# Designing a minibinder for ribonuclease P protein component 4

An arginine on one of the target's helices meets both helices that the starting binder lays against it: a phenylalanine and a leucine pack on it, and a glutamate pairs with its charge. The target is ribonuclease P protein component 4, and the site mixes several such arginines with hydrophobic side chains. All structures and outcomes here come from computational prediction, and none has been tested experimentally.

Target sequence: MDNKDAHRIAKKRIEYLLALAESEALRDNFLRGKRYVELARRIGLRTNTSMPKGFMYCRKCLNPLIPGKNCHVRLRSNRVVIHCHNCGNIKRIPYLKEKRKAKKCQGFQEPS

Starting binder, 90 residues: MDKYEKELNRLGDKLFDAKSEKSIESTVKEIFEVREKIKEKYSSDIIKELLSQLKSSLIKILKQKTEKDWLIYGLIIIELMIKIGLAINQ

Computed backbone of the complex, before any changes:
């Protein structure tokens, strides 16, 4: 089996596991959810297959994150703050990179 | 969590980490043993079909010679064991 087939198989397994992890977390089955995220990440590392960028999980404890169930998401003026209830990890995502559209709009302000 | 689901999860991790023919053979032997216990306890058509697919995949991984192929077939086996574990808890 060649490398292209291995990467396709790994990607499909990761996608399946993360869908299961989210489903289990929504049903409050966090032990299963964590196991599936852990396995998906290990598969990705071993096969050089990246995790999907849109999947929310705690990078410290590897639990899938469902706002209002096992994490708090707070909006601050210039960042999104995610607090994992399982391990206490706090992740801060700069909102200004997404808000750079306001500076882009300044760049389009031409005196004509 | 059901004791068989816990055991299948443990064996899935052991199979994923196996990097020698000896460790593959040892892990597959343990999975066959758990498969037989599940087959004796559960009569669901869904579980029987998954156990049949598991047996076929276990035979296939024993024929492989490379770490890459063990990983590929191991991922297939692990997914089947997750499906069995979930089906047991229905």
């Amino acid at each position: 089996m060649d490398n292209k087939d291995a990467h396709r198989i790994a990607k499909k397994r990761i996608e399946y596991l993360l869908a299961l992890a989210e489903s289990e977390a929504l049903r409050d089955n966090f032990l299963r959810g964590k196991r599936y995220v852990e396995l998906a990440r290990r598969i990705g590392l071993r096969t050089n297959t990246s995790m999907p960028k849109g999947f929310m999980y705690c990078r410290k404890c590897l639990n899938p994150l469902i706002p209002g169930k096992n994490c708090h998401v707070r909006l601050r003026s210039n960042r999104v703050v995610i607090h994992c209830h399982n391990c206490g990890n706090i992740k801060r995502i700069p909102y200004l990179k997404e808000k750079r559209k306001a500076k882009k709009c300044q760049g389009f302000q031409e005196p004509s | 969590m059901d004791k068989y689901e816990k055991e299948l999860n443990r064996l899935g991790d052991k199979l994923f980490d196996a990097k020698s023919e000896k460790s593959i053979e040892s892990t597959v032997k343990e999975i066959f043993e758990v498969r037989e216990k599940i087959k004796e306890k559960y009569s669901s058509d869904i579980i029987k079909e998954l156990l049949s697919q598991l047996k076929s995949s276990l035979i296939k991984i024993l024929k492989q010679k490379t770490e890459k192929d063990w990983l590929i077939y191991g991922l297939i086996i692990i997914e089947l064991m997750i499906k069995i574990g979930l089906a047991i808890n229905q």

Each round makes replacements in the running best, initially the starting binder. Replaced residues always belong to the binder.

## Helices 1 and 4

Q: In round 1, L75 packs on target R13 and I43, and I82 on target Y36. Could L75→Y and I82→L boost predicted affinity?

A: No, they likely reduce it sharply. No reliable pose emerges. Tyrosine may be too bulky at 75, although the reshaped side chain at 82 could also matter.

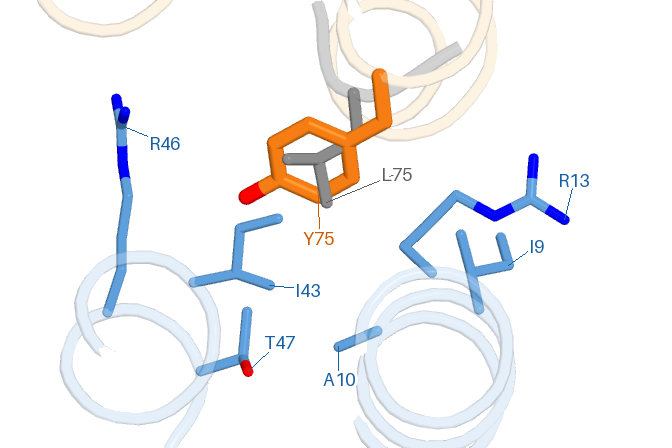
L75→Y near target R13 and I43, with the old side chain gray, the new one orange and target residues blue. Throughout, dashed lines are the polar contacts of just the one model drawn; the description keeps to bonds found in a majority of the models.

Q: Round 2 makes A18→S, D69→L and L75→I. A18 grazes target R46, D69 grazes target M1, and L75 lies against target R13 and I43. How does predicted affinity compare with the running best?

A: It falls far short, and the binder cannot be placed confidently. Isoleucine branches closer to the backbone than leucine and may fit poorly, but no replacement is isolated.

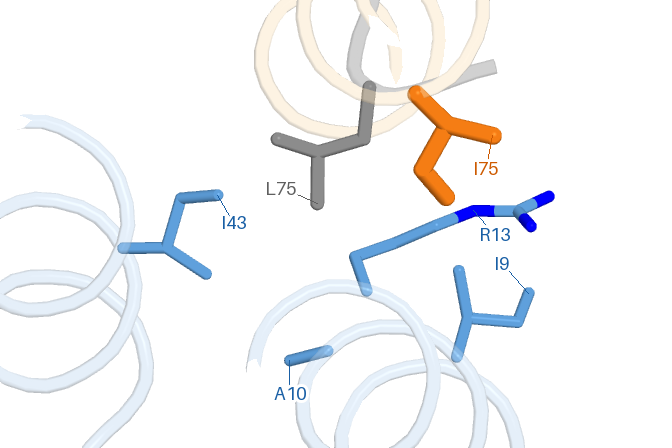
L75→I, laid onto the earlier pose, near target I9, R13 and I43.

Q: N9 hydrogen-bonds to target R35, I76 brushes target R13, and F16 packs on target R42, I43 and R46. Is predicted binding worse after round 3's N9→Q, F16→S and I76→V?

A: Yes, it is predicted to be much worse, with no dependable pose. Serine probably cannot fill the space that the phenyl ring occupies.

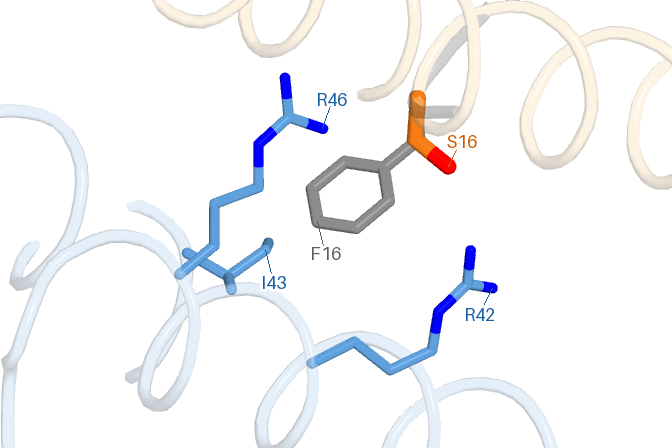
F16→S, laid onto the earlier pose, near target R42, I43 and R46.

## The rim near target R46 and M1

Q: Round 4 brings K19→R, S57→A and I76→A. K19 skims target R46, I76 skims target R13, and S57 has no steady partner. Does the modelled hold change?

A: Yes, the model has it holding better, and all three carry forward. R19 packs on target R46 despite their like charges, while A57 and A76 gain no contacts. Arginines can stack their flat ends, which may help, though the alanines could also contribute by stabilizing helices.

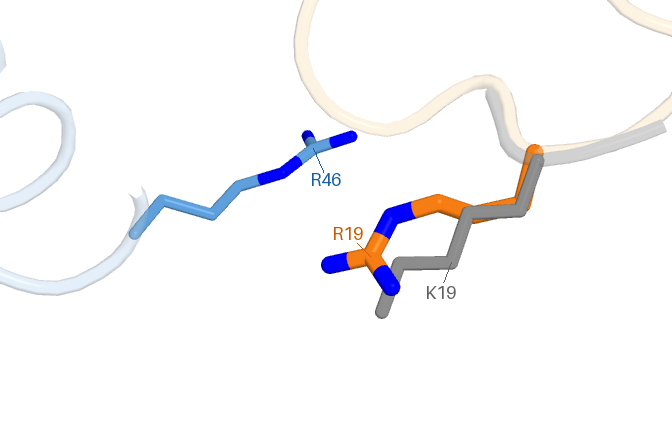
K19→R beside target R46.

Q: K60 makes no lasting target contact, while K68 hydrogen-bonds to target N3 and the backbone of M1. Could round 5's K60→E and K68→M raise predicted affinity?

A: Yes, they likely do, and both join the running best. M68 trades the hydrogen bonds for packing on target A6, and E60 stays off the interface. Both remove positive charge, which may suit this arginine-rich target.

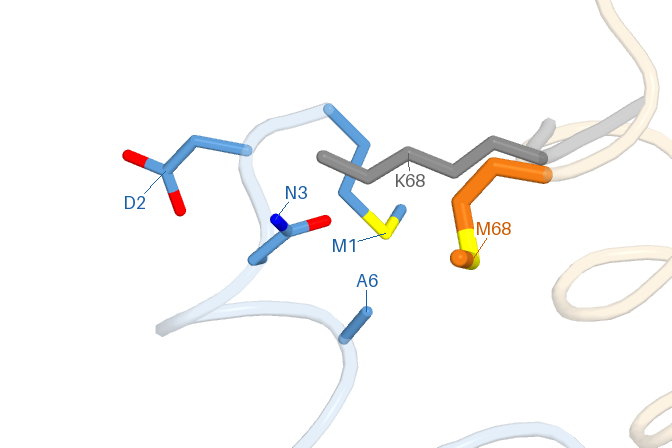
K68→M near target M1, N3 and A6.

Q: Round 6 tries Y42→F, M68→K and L71→F. Binder Y42 has no steady partner, M68 rests on target A6, and L71 on target R46. How does predicted affinity compare?

A: It drops far below the running best. The pose shifts, none of the new residues keeps a steady contact, and binder I72 loses target M1 and A6. Undoing the methionine may contribute, but the shift obscures individual effects.

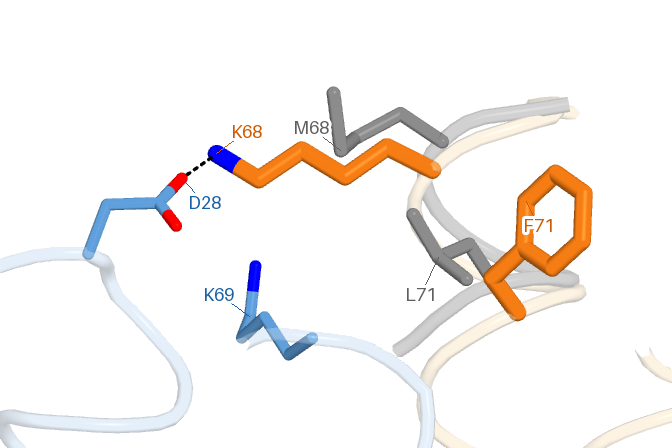
M68→K and L71→F near target D28 and K69, with the old binder laid onto the new pose.

## Across the arginine-rich face

Q: N9 packs on and hydrogen-bonds to target R35, and L86 packs on target L20 and R32. Does round 7, N9→Y with L86→Y, weaken predicted binding?

A: Yes, predicted binding is far weaker. Y9 still packs on R35 but loses the hydrogen bonds, and Y86 exchanges its packing for a hydrogen bond to target R27. That new bond apparently cannot repay the losses.

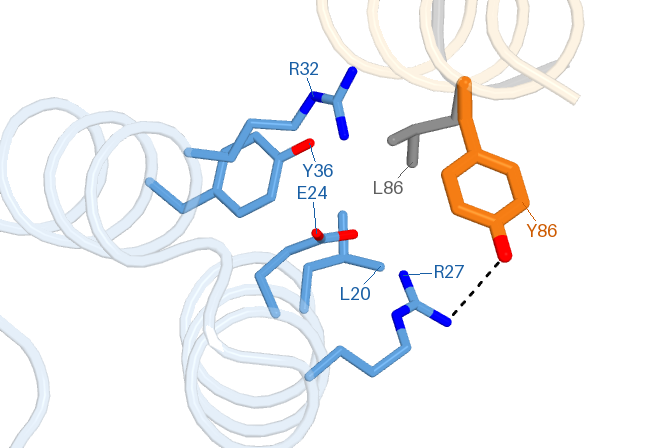
L86→Y near target L20, R27 and R32.

Q: Round 8 swaps in F16→L and L86→A. F16 covers target R42, I43 and R46, and L86 covers target L20 and R32. Does the modelled hold differ?

A: Yes, the modelled binder loses much of its hold. L16 keeps the same partners and binder E79 gains packing on target R13, but A86 only grazes target Y36. Lost hydrophobic contact at 86 is a plausible cause, though leucine also offers less surface at 16.

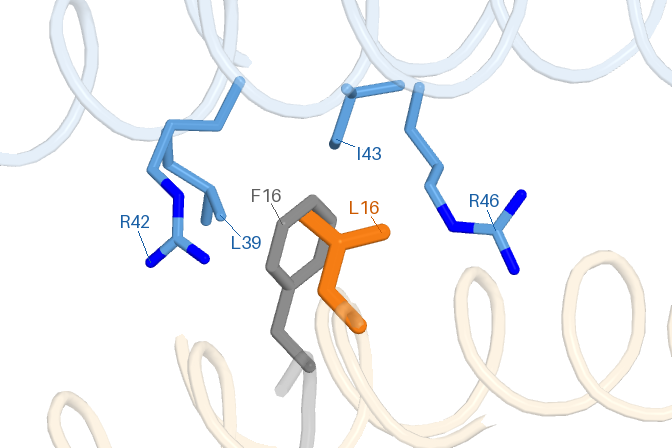
F16→L near target R42, I43 and R46.

Q: E49 has no steady partner, L71 packs on target R46, and E79 forms a salt bridge with target R13 and packs on Y16. Could round 9's E49→M, L71→F and E79→N boost predicted affinity?

A: No, a steep fall is predicted, and the pose is uncertain. Short, neutral asparagine cannot form the salt bridge, and the variant sheds two negative charges, which may matter against this positive surface.

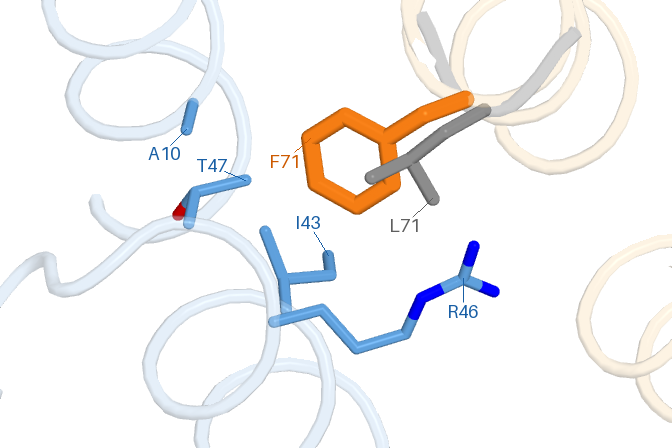
L71→F, laid onto the earlier pose, near target R46 and T47.

Q: Round 10 combines F16→M, D17→E and I82→F. F16 sits against target R42, I43 and R46, D17 pairs with target R42, and I82 meets target Y36. Where does predicted affinity stand?

A: It trails the running best badly, with no trustworthy pose. Charge is unchanged, so altered size and shape may be responsible, though the position at fault is unclear.

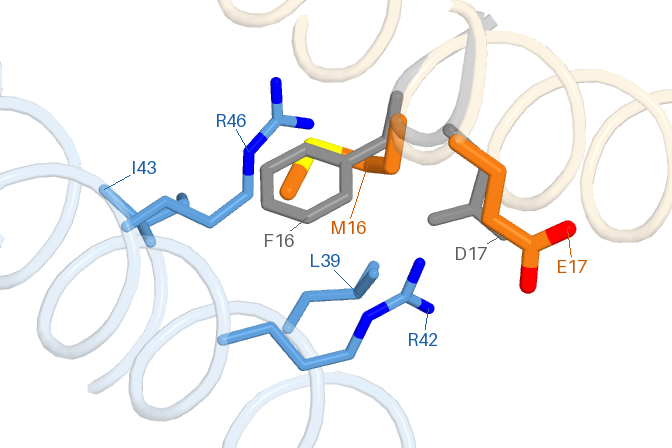
F16→M and D17→E near target R42, I43 and R46.

Q: E5 forms a salt bridge with target R32, and F16 packs on target R42, I43 and R46. Is predicted binding poorer after round 11's E5→R and F16→M?

A: Yes, it is expected to be far poorer. R5 puts positive charge beside R32, and M16 packs on target L39 in place of R46, keeping the backbone hydrogen bond to R46. Binder N9 loses packing and a hydrogen bond with target R35, and L86 loses R32. Repulsion may be loosening this end of the interface.

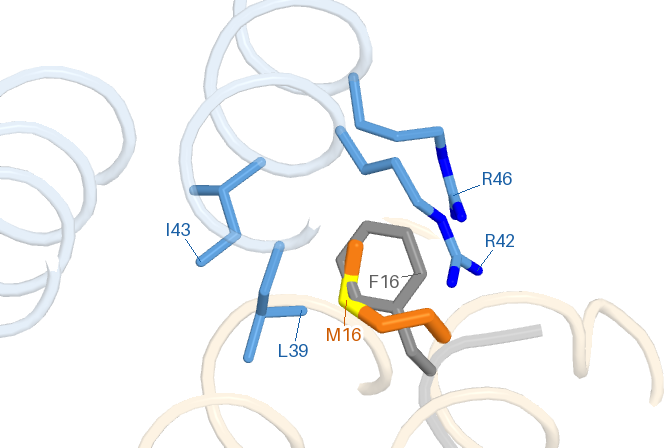
F16→M near target L39, R42, I43 and R46.

## Along helix 4

Q: Round 12 makes D69→S and N89→L, where the old residues only brush target M1 and R32, respectively. Does the modelled hold change?

A: Yes, it weakens greatly in the model, leaving no confident placement. Such faint contacts do not explain the result.

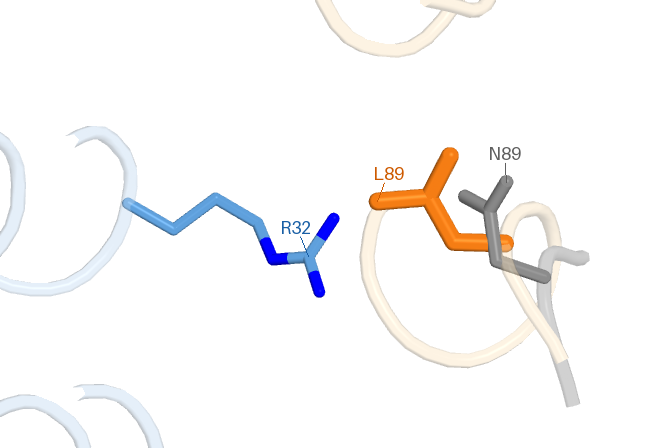
N89→L beside target R32.

Q: D69 grazes target M1, and L75 nestles against target R13 and I43. Could round 13's D69→S and L75→K improve predicted affinity?

A: No, they likely cut it severely, and no reliable pose forms. Lysine would bring positive charge into a hydrophobic contact beside R13. However, D69→S also appears in round 12, so it may share the blame.

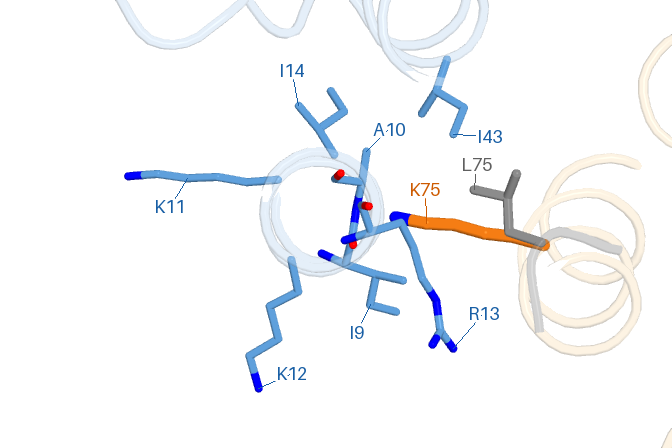
L75→K, laid onto the earlier pose, near target R13 and I43.

Q: Round 14 tries E79→L, I82→W and L86→D. E79 engages target R13 and Y16, I82 meets target Y36, and L86 meets target L20 and R32. How does predicted affinity compare?

A: It falls well short of the running best. The binder adopts a different pose, with none of the three in steady contact. Removing a salt bridge, adding bulk and charging a hydrophobic position probably disrupt the original fit.

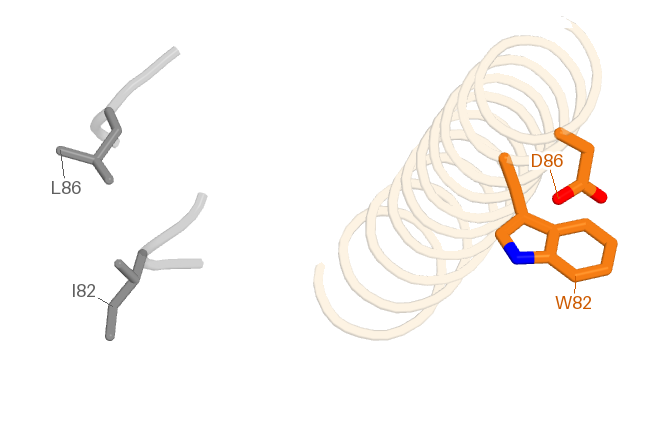
L86→D and I82→W, with the old binder laid onto the new pose and no target residue close enough to draw.

Q: D69 skims target M1, E79 contacts target R13 and Y16, and L86 packs on target L20 and R32. Is predicted binding worse with round 15's D69→E, E79→Q and L86→W?

A: Yes, it is predicted to be much worse. Q79 keeps Y16 but loses the salt bridge, W86 merely grazes R32, and E69 has no steady partner. Binder M68 gains target M1, while N9 loses a hydrogen bond to target R35. Both the missing charge and the oversized ring are plausible causes.

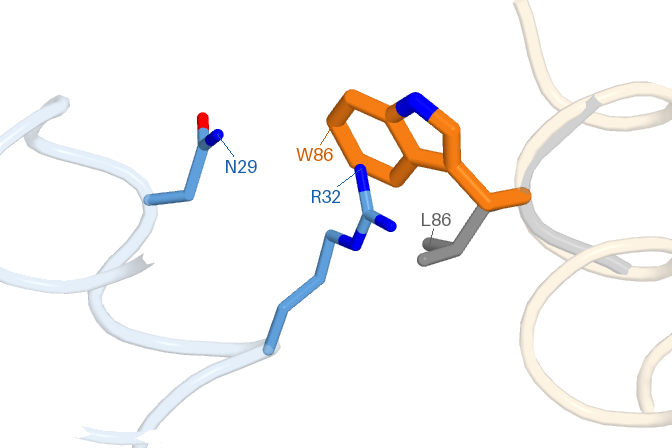
L86→W near target N29 and R32, with the old binder laid onto the new pose.

## Around target R42, I43 and R46

Q: Round 16 swaps in F16→N and R19→K. Both old residues pack on target R46, and F16 also on R42 and I43. Does the modelled hold differ?

A: Yes, the predicted loss is large, and the pose is unresolved. Earlier designs dock with lysine at 19, so the small, polar asparagine is the likelier cause.

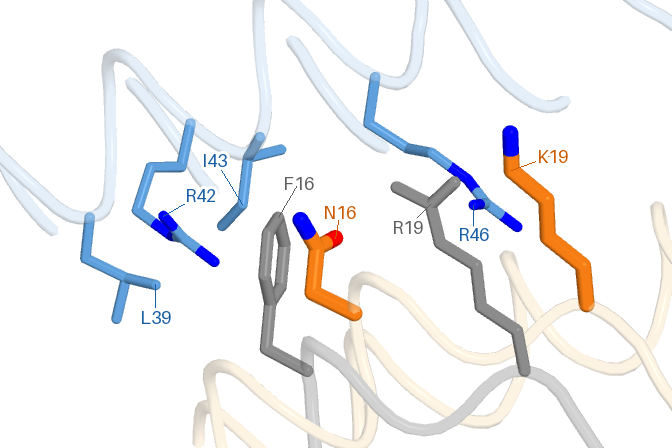
F16→N and R19→K near target R42, I43 and R46.

Q: L71 packs on target R46, and G85 has no steady partner. Could round 17's L71→F and G85→S boost predicted affinity?

A: Yes, they likely boost it, and both carry forward. F71 keeps R46 and also reaches target T47. S85 makes no steady contact but may steady the helix, so the credit cannot be divided. The drops in rounds 6 and 9 may therefore stem from the replacements accompanying L71→F.

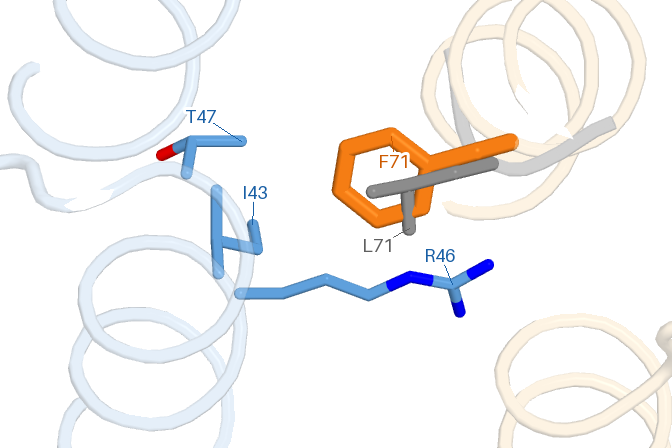
L71→F near target I43, R46 and T47.

Q: Round 18 makes D17→E and L75→Y. D17 forms a salt bridge with target R42, and L75 packs on target R13 and I43. How does predicted affinity compare?

A: It lands far below the running best. E17 keeps the salt bridge, while Y75 keeps I43 but loses R13. Together with round 1, this suggests that tyrosine fits poorly here, although it is never tested alone.

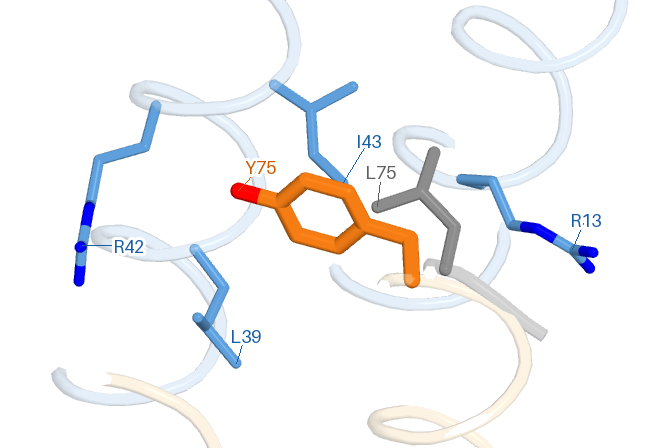
L75→Y near target R13, R42 and I43.

## What this target wants

The best design comes from round 17 and is predicted to bind far better than the start, with a confidently modelled interface. It carries K19→R, S57→A, K60→E, K68→M, L71→F, I76→A and G85→S.

Final binder: MDKYEKELNRLGDKLFDARSEKSIESTVKEIFEVREKIKEKYSSDIIKELLSQLKSALIEILKQKTEMDWFIYGLAIIELMIKISLAINQ

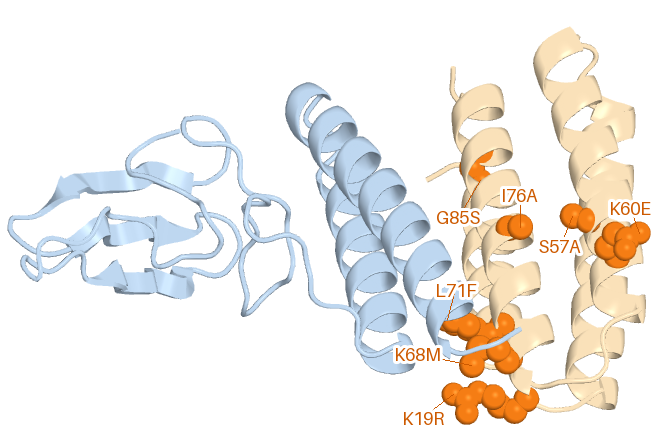
The final complex, with the target pale blue, the binder pale orange and side chains that differ from the start as orange spheres.

The predictions favor acidic binder residues facing the target's arginines: E5 at R32, D13 at R35 and R42, D17 at R42, and E79 at R13. Binder N9 adds polar contact with target R35.

They also favor closely fitted hydrophobic side chains. Binder F16 and F71, joined by R19, surround target R46, while M68 and I72 cover the target's N-terminal end. Medium-sized aliphatic residues suit 75, 82 and 86, against target I43, Y36 and L20, respectively.

Because replacements always come in groups, single-position lessons remain inferences. The predictions argue against giving up the phenylalanine at 16, reversing the charge at 5, neutralizing 79, or putting bulky rings or charges at 75 and 86. The predicted gains come from changes at the rim and away from the interface, with the central contacts preserved.